This case concerns a nanobody (VHH) modelled against a cystatin domain-containing protein from Actinopteri, the ray-finned fishes. Cystatin domains are best known from inhibitors of cysteine proteases. Every structure described here is a computed model, and every reported effect on binding comes from a computational interface score, not an experiment. Whether any of these designs truly binds is unknown. Residues are numbered sequentially along each chain, not by an antibody scheme.

Target sequence: MLLLFSGLCLCSIVSCQRYTSVPGSPYNISTDNKGVLKAVLHGAYSFNNQTNDAFLFKPSAIEKAERQLVKGFKYILEVDLSRTVCLKKRHKEADLANCKFQPDGLLQQTFHCDFEVWTMPWLRFMKTTYFVCSPSD

Starting nanobody: QVQLQESGGGLVQAGGSLRLSCAASGSVSSADVMGWYRQAPGKQREFVAISQGDLNILAGSVKGRFTISRDNAKNTVYLQMNSLEPEDTAVYYCNVNKNDVRYWGQGTQVTVSA

In its starting pose, the nanobody lies across three neighboring parts of the target: a loop around S30 and D32, a helix that includes L37 and L41, and a strand running through S60 and I62. CDR2 supplies much of the contact. Its I50 rests against target D32 and L37, L55 reaches L41 and K58, and I57 covers A61 and I62. The backbone of L58 pairs with the backbones of S60 and I62, extending the target's strand. Around this core sit polar and charged contacts. Binder K63 forms salt bridges with target E63 and D80, while R102, in CDR3, pairs with D32 and hydrogen-bonds to S30. This design is the first reference.

The first round makes one mutation in CDR2, I50T. The I50T variant should bind the target far less tightly than the reference, according to the prediction. In the reference, I50 sets a nonpolar side chain against target D32 and L37. With threonine there, the model no longer settles on a trustworthy arrangement, so no new contacts can be read. Threonine is smaller and more polar, and probably offers L37 too little nonpolar surface. The reference stays as it was.

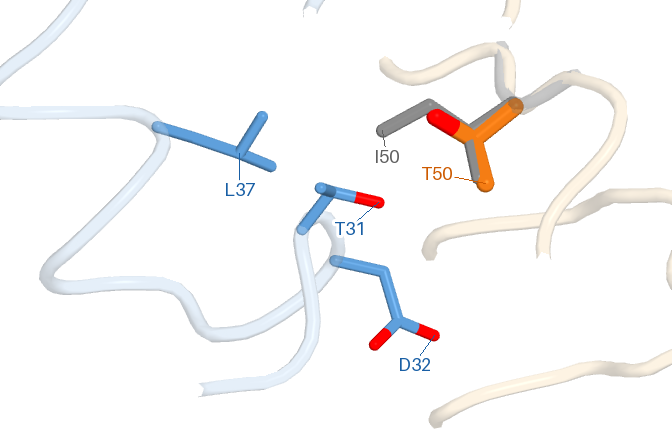
The I50T mutation, laid onto the earlier design's pose, with the old side chain in gray, the new one in orange, and target residues T31, D32 and L37 in blue. Only one of the repeated predictions is pictured each time, with dashes for its possible hydrogen bonds; the description keeps to bonds found in a majority of the models.

The next round pairs D54G in CDR2 with R102N in CDR3. Against the reference, D54G with R102N likely loses on binding, and by a wide margin. D54 had been resting against target A97, and R102 had been pairing with D32 and hydrogen-bonding to S30. The variant gives no dependable pose. Asparagine carries no charge, so it cannot replace the salt bridge to D32, a plausible contributor to the loss, but this round does not separate the two mutations. Neither is kept.

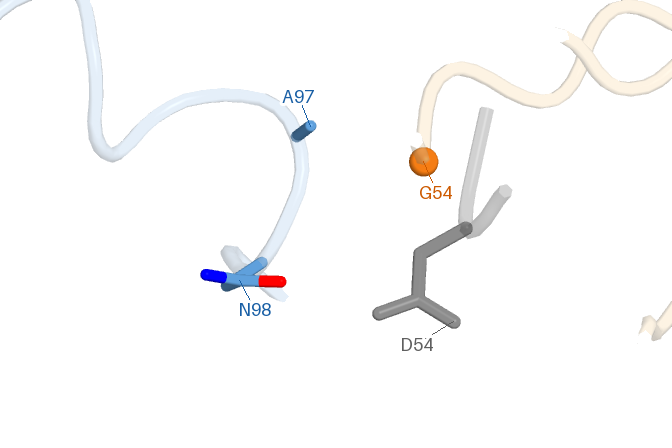
The D54G mutation, shown with target residues A97 and N98.

Two more CDR2 positions change together in the following round: N56S and A59L. The thing to know about N56S with A59L is that it is predicted to weaken the interaction with the target severely. Yet neither original residue does much at the interface: N56 grazes target P59 and S60, and A59 just meets I62. The model finds no reliable placement for the double variant, and the starting contacts do not explain so large a drop. The reference is unchanged.

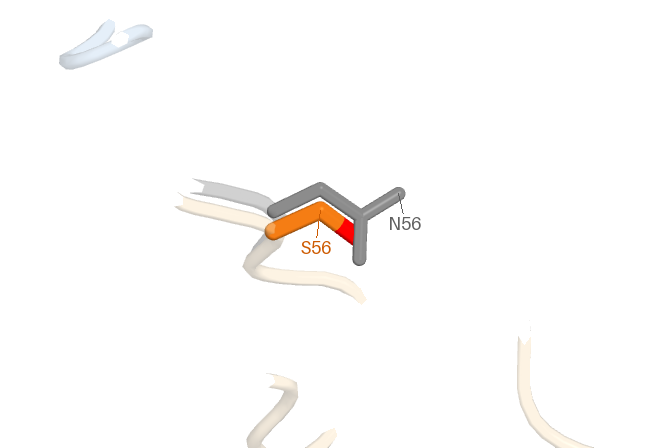
The N56S mutation, with no target residue close enough to be drawn.

The round after that trims two nonpolar CDR2 side chains, I50V and I57T. I50V with I57T, compared with the reference, is predicted to reduce affinity for the target greatly. I50 covers D32 and L37, while I57 covers A61 and I62 on the target strand. Both replacements are smaller, and threonine is also more polar, so lost nonpolar contact is a reasonable inference. The variant's own pose is too uncertain to check it, and the two effects cannot be told apart. The reference stands.

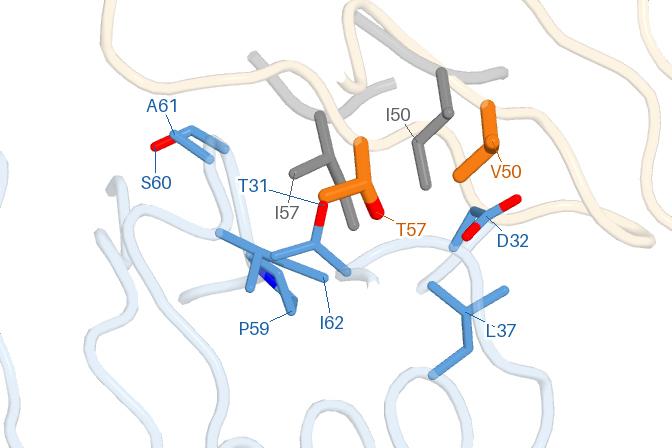
The I50V and I57T mutations, shown with target residues T31, D32, L37, P59, S60, A61 and I62.

Next comes a single mutation beside the strand-pairing residue of CDR2, A59K. The A59K variant should bind the target far more tightly than the reference, by the model's estimate. Alanine had only brushed target I62; lysine forms a salt bridge with target E63. Its positive charge suits that acidic residue, which is the likely reason for the gain. The surroundings shift too. Binder K63 gives up its own salt bridge with E63 and gains a hydrogen bond to S60, while the backbones of D54 and G60 now hydrogen-bond to K58 and E63. Y37 loses its hydrogen bond to D32, and R102 loses the one to S30. A59K is carried forward, and the design bearing it becomes the reference.

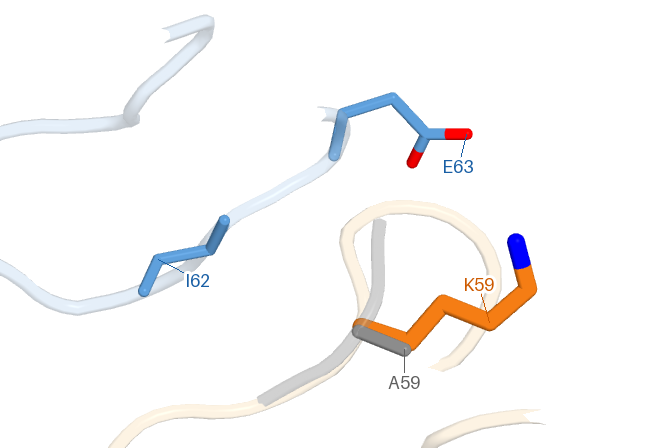
The A59K mutation, shown with target residues I62 and E63.

Three mutations now arrive together: D54G and L58Y in CDR2, and R102K in CDR3. Against the reference, the D54G, L58Y and R102K combination likely wins on binding. Much is preserved. G54 keeps the backbone hydrogen bond to target K58, though it gives up the side-chain contact with N98, and Y58 keeps the backbone pairing with S60 and I62. K102 retains the salt bridge with D32 and adds a hydrogen bond to S30. Elsewhere, L55 now reaches A97. Keeping a positive charge opposite D32 probably helps, but the gain belongs to the set, not to any one member. All three are carried forward into a new reference.

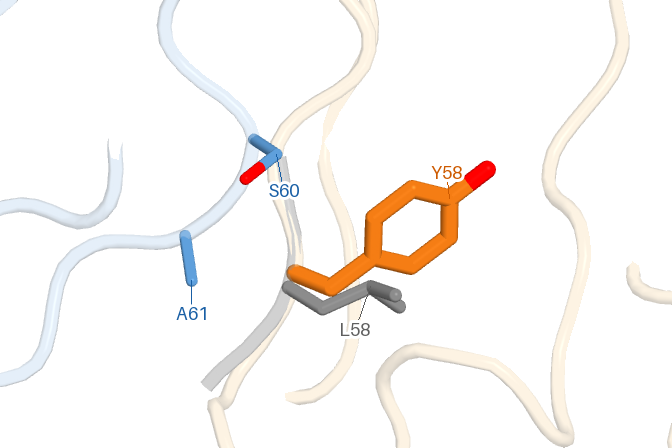
The L58Y mutation, shown with target residues S60 and A61.

The following round takes position 59 back to its original residue with K59A. The thing to know about K59A is that it is predicted to weaken the interaction with the target. In the current reference, K59 only lightly meets I62 and E63, and its salt bridge is no longer drawn in the model. Alanine still touches I62 but not E63, and the neighboring G60 loses its backbone hydrogen bond to E63. Removing a positive charge near an acidic residue probably costs something even without a modelled salt bridge. K59 therefore stays in the reference.

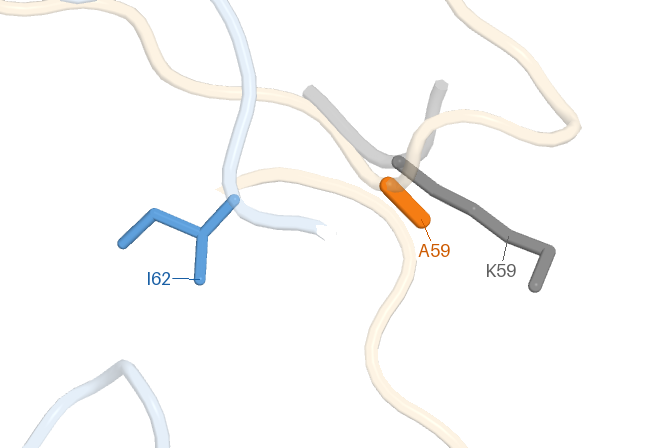
The K59A mutation, shown with target residue I62.

Another round combines I50L and L55D in CDR2 with N99H in CDR3. The I50L, L55D and N99H combination, compared with the reference, is predicted to reduce affinity for the target drastically. I50 has been resting on T31, D32 and L37, L55 on L41, K58 and A97, and N99 only lightly on K34. No trustworthy pose emerges. Aspartate puts a charge where L55 met the nonpolar L41 and A97, which may well hurt, although the round cannot isolate it. The reference is kept.

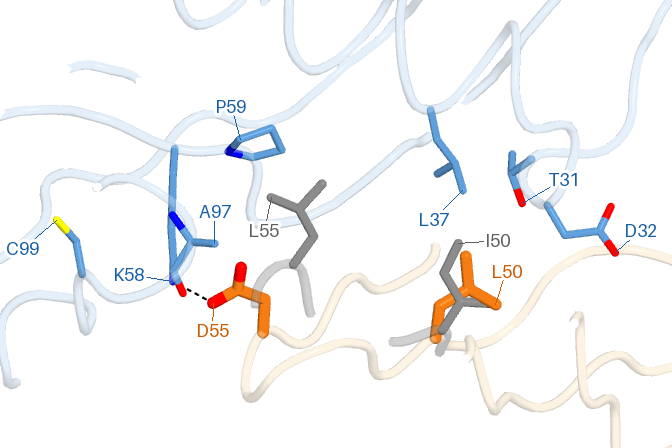
The I50L and L55D mutations, shown with target residues T31, D32, L37, K58, P59, A97 and C99.

A single aromatic exchange follows at the strand-pairing position, Y58W. The Y58W variant should bind the target about as well as the reference, the model suggests. The backbone pairing with S60 and I62 persists, and the tryptophan side chain gains contact with S60 and F101. In exchange, I50 loses T31, and L55 trades A97 for P59. These small gains and losses may simply offset one another. Tyrosine remains in the reference.

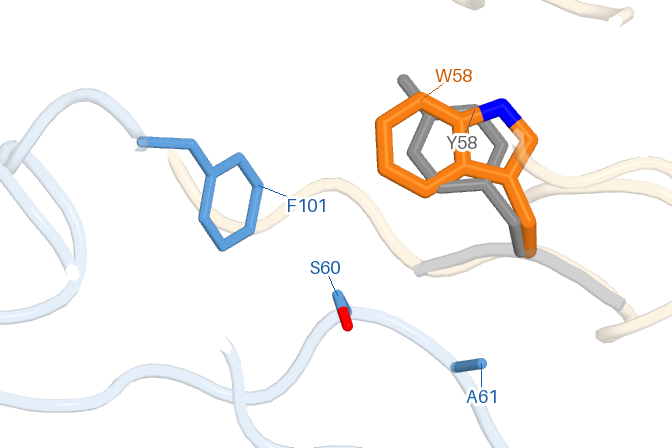
The Y58W mutation, shown with target residues S60, A61 and F101.

The next round adds a bulky nonpolar side chain to CDR2 with G54I. Against the reference, G54I likely loses on binding, again by a wide margin. This looks surprising, because I54 touches L41, L96 and A97, none of which G54 reaches. The backbone hydrogen bond from position 54 to target K58 disappears, however, as do contacts from V33 to D32, I50 to T31 and L55 to K58. The added nonpolar contact probably does not repay those losses. Glycine stays in the reference.

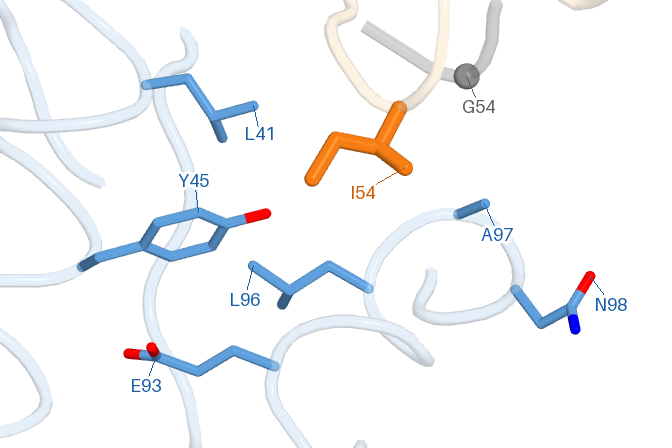
The G54I mutation, shown with target residues L41, Y45, E93, L96, A97 and N98.

CDR1 enters in the following round, with V33N alongside Y58S in CDR2. The thing to know about V33N with Y58S is that it is expected to weaken the interaction with the target. Each new side chain gains a hydrogen bond, N33 to the backbone of D32 and S58 to the backbone of S60, and the strand pairing at position 58 survives. But I50 loses T31, K63 loses its hydrogen bond to S60, and N97 loses its own to the backbone of D32. The new polar contacts probably do not make up for these, and blame cannot be divided between the two mutations. The reference is unchanged.

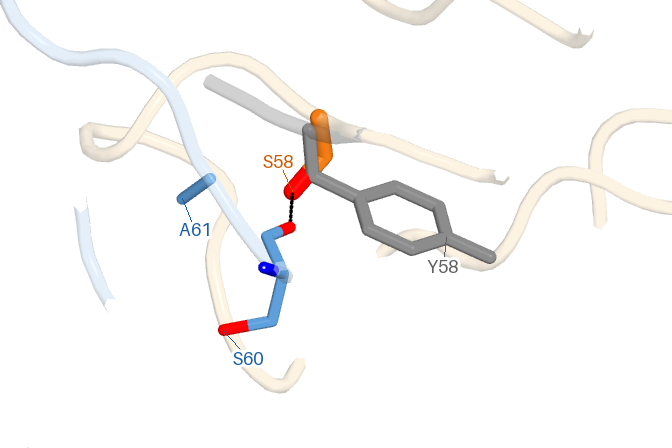
The Y58S mutation, shown with target residues S60 and A61.

Three CDR2 mutations come next: I50N, G54W and N56I. I50N, G54W and N56I together, compared with the reference, are predicted to reduce affinity for the target sharply. The old contacts are those of I50 with T31, D32 and L37, the backbone hydrogen bond from G54 to K58, and a light touch by N56 on P59, S60 and F101. The new arrangement cannot be modelled with confidence. Polar asparagine is a poor match for L37, a likely part of the problem, but the round separates nothing. None of the three is kept.

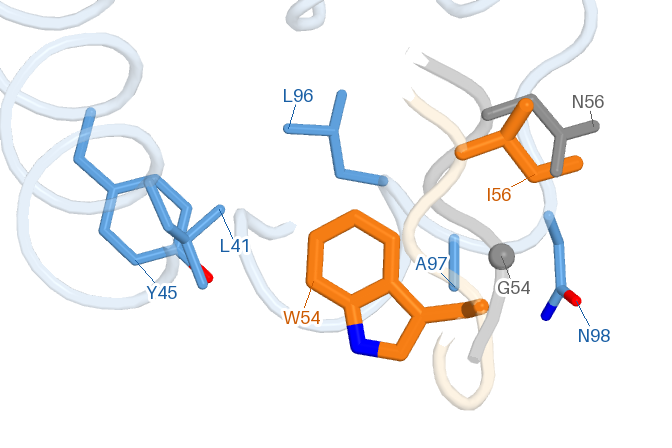
The G54W and N56I mutations, shown with target residues L41, Y45, L96, A97 and N98.

The next round joins N56S in CDR2 to N97R in CDR3. The N56S and N97R double variant should bind the target far less tightly than the reference, as modelled. The side chain of N97 hydrogen-bonds to the backbone of D32 and rests against that residue, whereas N56 makes only slight contact. Without a dependable pose, the fate of these contacts is unknown. Losing the N97 hydrogen bond is one possible cause, but the round cannot confirm it. The reference remains.

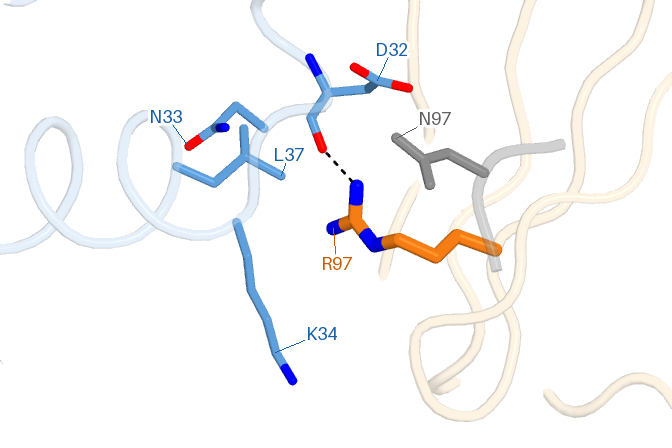
The N97R mutation, shown with target residues D32, N33, K34 and L37.

Position 56 changes in the same way in another round, this time with I50Q. Against the reference, I50Q with N56S likely loses on binding, and heavily. Q50 hydrogen-bonds to T31, both to its backbone and to its side chain, but no longer covers L37. S56 touches the same three residues as N56 did. Q52 also loses L37, L55 loses A97, and N97 loses its hydrogen bond to D32. Swapping nonpolar contact for polar contact beside L37 probably costs more than it returns. The reference holds.

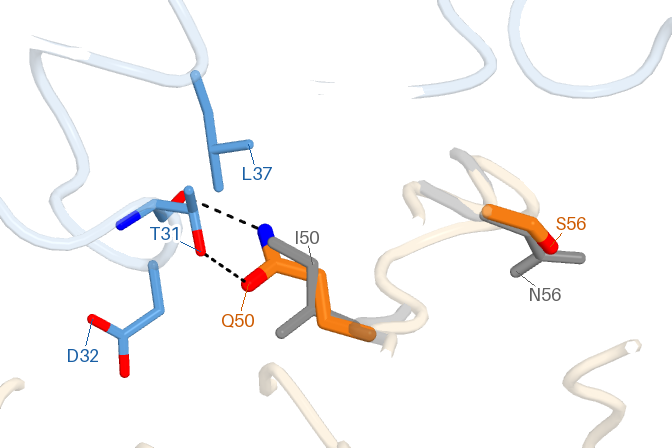
The I50Q and N56S mutations, shown with target residues T31, D32 and L37.

The following round combines Y58N in CDR2 with N95R and N97K in CDR3. The thing to know about this triple variant is that it is predicted to weaken the interaction with the target very strongly. On paper the charges look favorable, since R95 and K97 both form salt bridges with D32. Yet K102 already serves that residue, N97's hydrogen bond to the D32 backbone is gone, and V33, I50 and Q52 each lose a contact. Crowding more positive charge around one acidic residue probably brings little return. N58 keeps the strand pairing, so that feature alone does not rescue the design. Nothing is carried forward.

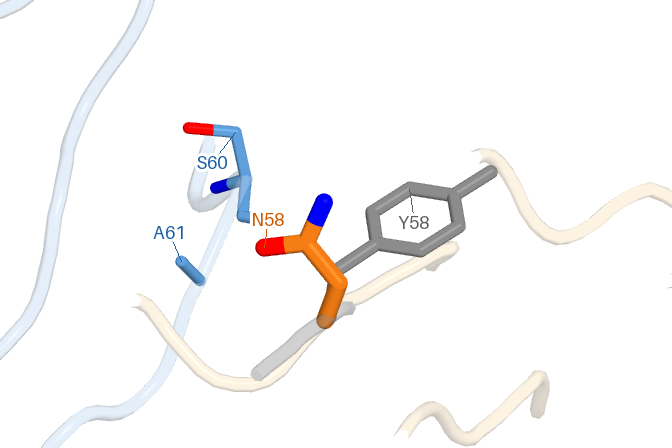
The Y58N mutation, shown with target residues S60 and A61.

Two larger or reshaped nonpolar side chains enter CDR2 in the next round, Q52W and I57L. Q52W with I57L, compared with the reference, is predicted to enhance affinity for the target. Q52 had touched only L37; W52 covers both L37 and K38. L57 keeps P59, A61 and I62 and adds S60. F47 also gains I62, while L55 exchanges A97 for P59. Broader nonpolar contact with the helix and strand is the likely reason, though the two mutations are not separated. Both are carried forward.

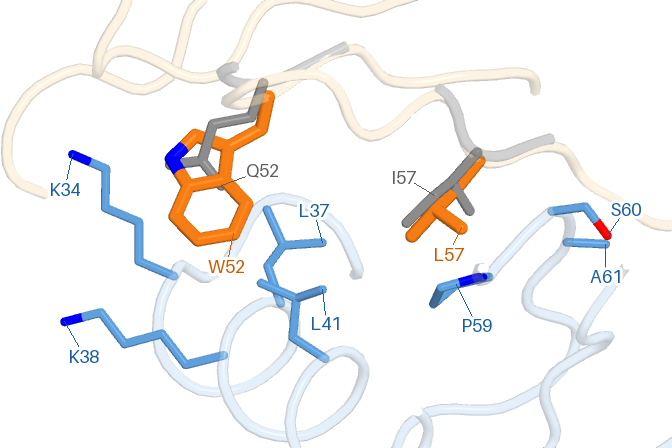
The Q52W and I57L mutations, shown with target residues K34, L37, K38, L41, P59, S60 and A61.

This last reference is the overall best, with a predicted interface far stronger than the starting design's. It carries Q52W, D54G, I57L, L58Y, A59K and R102K.

Final nanobody: QVQLQESGGGLVQAGGSLRLSCAASGSVSSADVMGWYRQAPGKQREFVAISWGGLNLYKGSVKGRFTISRDNAKNTVYLQMNSLEPEDTAVYYCNVNKNDVKYWGQGTQVTVSA

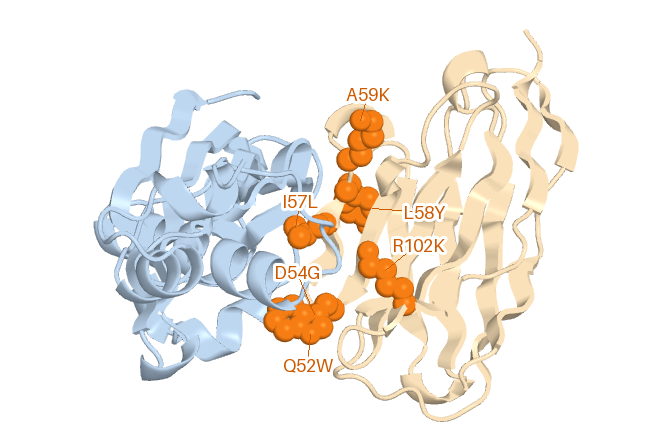
The whole final complex, with the target in pale blue, the binder in pale orange, and the side chains that differ from the starting design as orange spheres.

What the predictions favor, then, is a CDR2 that runs along the target strand and keeps nonpolar side chains against the strand and the neighboring helix. Position 50 wants isoleucine facing L37: threonine fails there alone, and valine, leucine, asparagine and glutamine all appear in losing combinations. Tryptophan at 52 and leucine at 57 look favorable as a pair. Position 58 pairs through its backbone whatever its side chain; tyrosine and tryptophan score alike, while serine and asparagine appear only in losing sets. Position 54 favors glycine over isoleucine, apparently because the backbone hydrogen bond to K58 matters more than extra bulk.

Charge needs careful placement. Lysine at 59, near E63, has the clearest support, since adding it helps and removing it hurts. Near D32, a positive residue at 102 and asparagine at 97 make a sound arrangement, and further positive charge at 95 and 97 comes only with losses. The designs to avoid are those that put polar side chains against L37 or a bulky one at 54. Changes at 56 deserve caution too, although that position is never tested alone.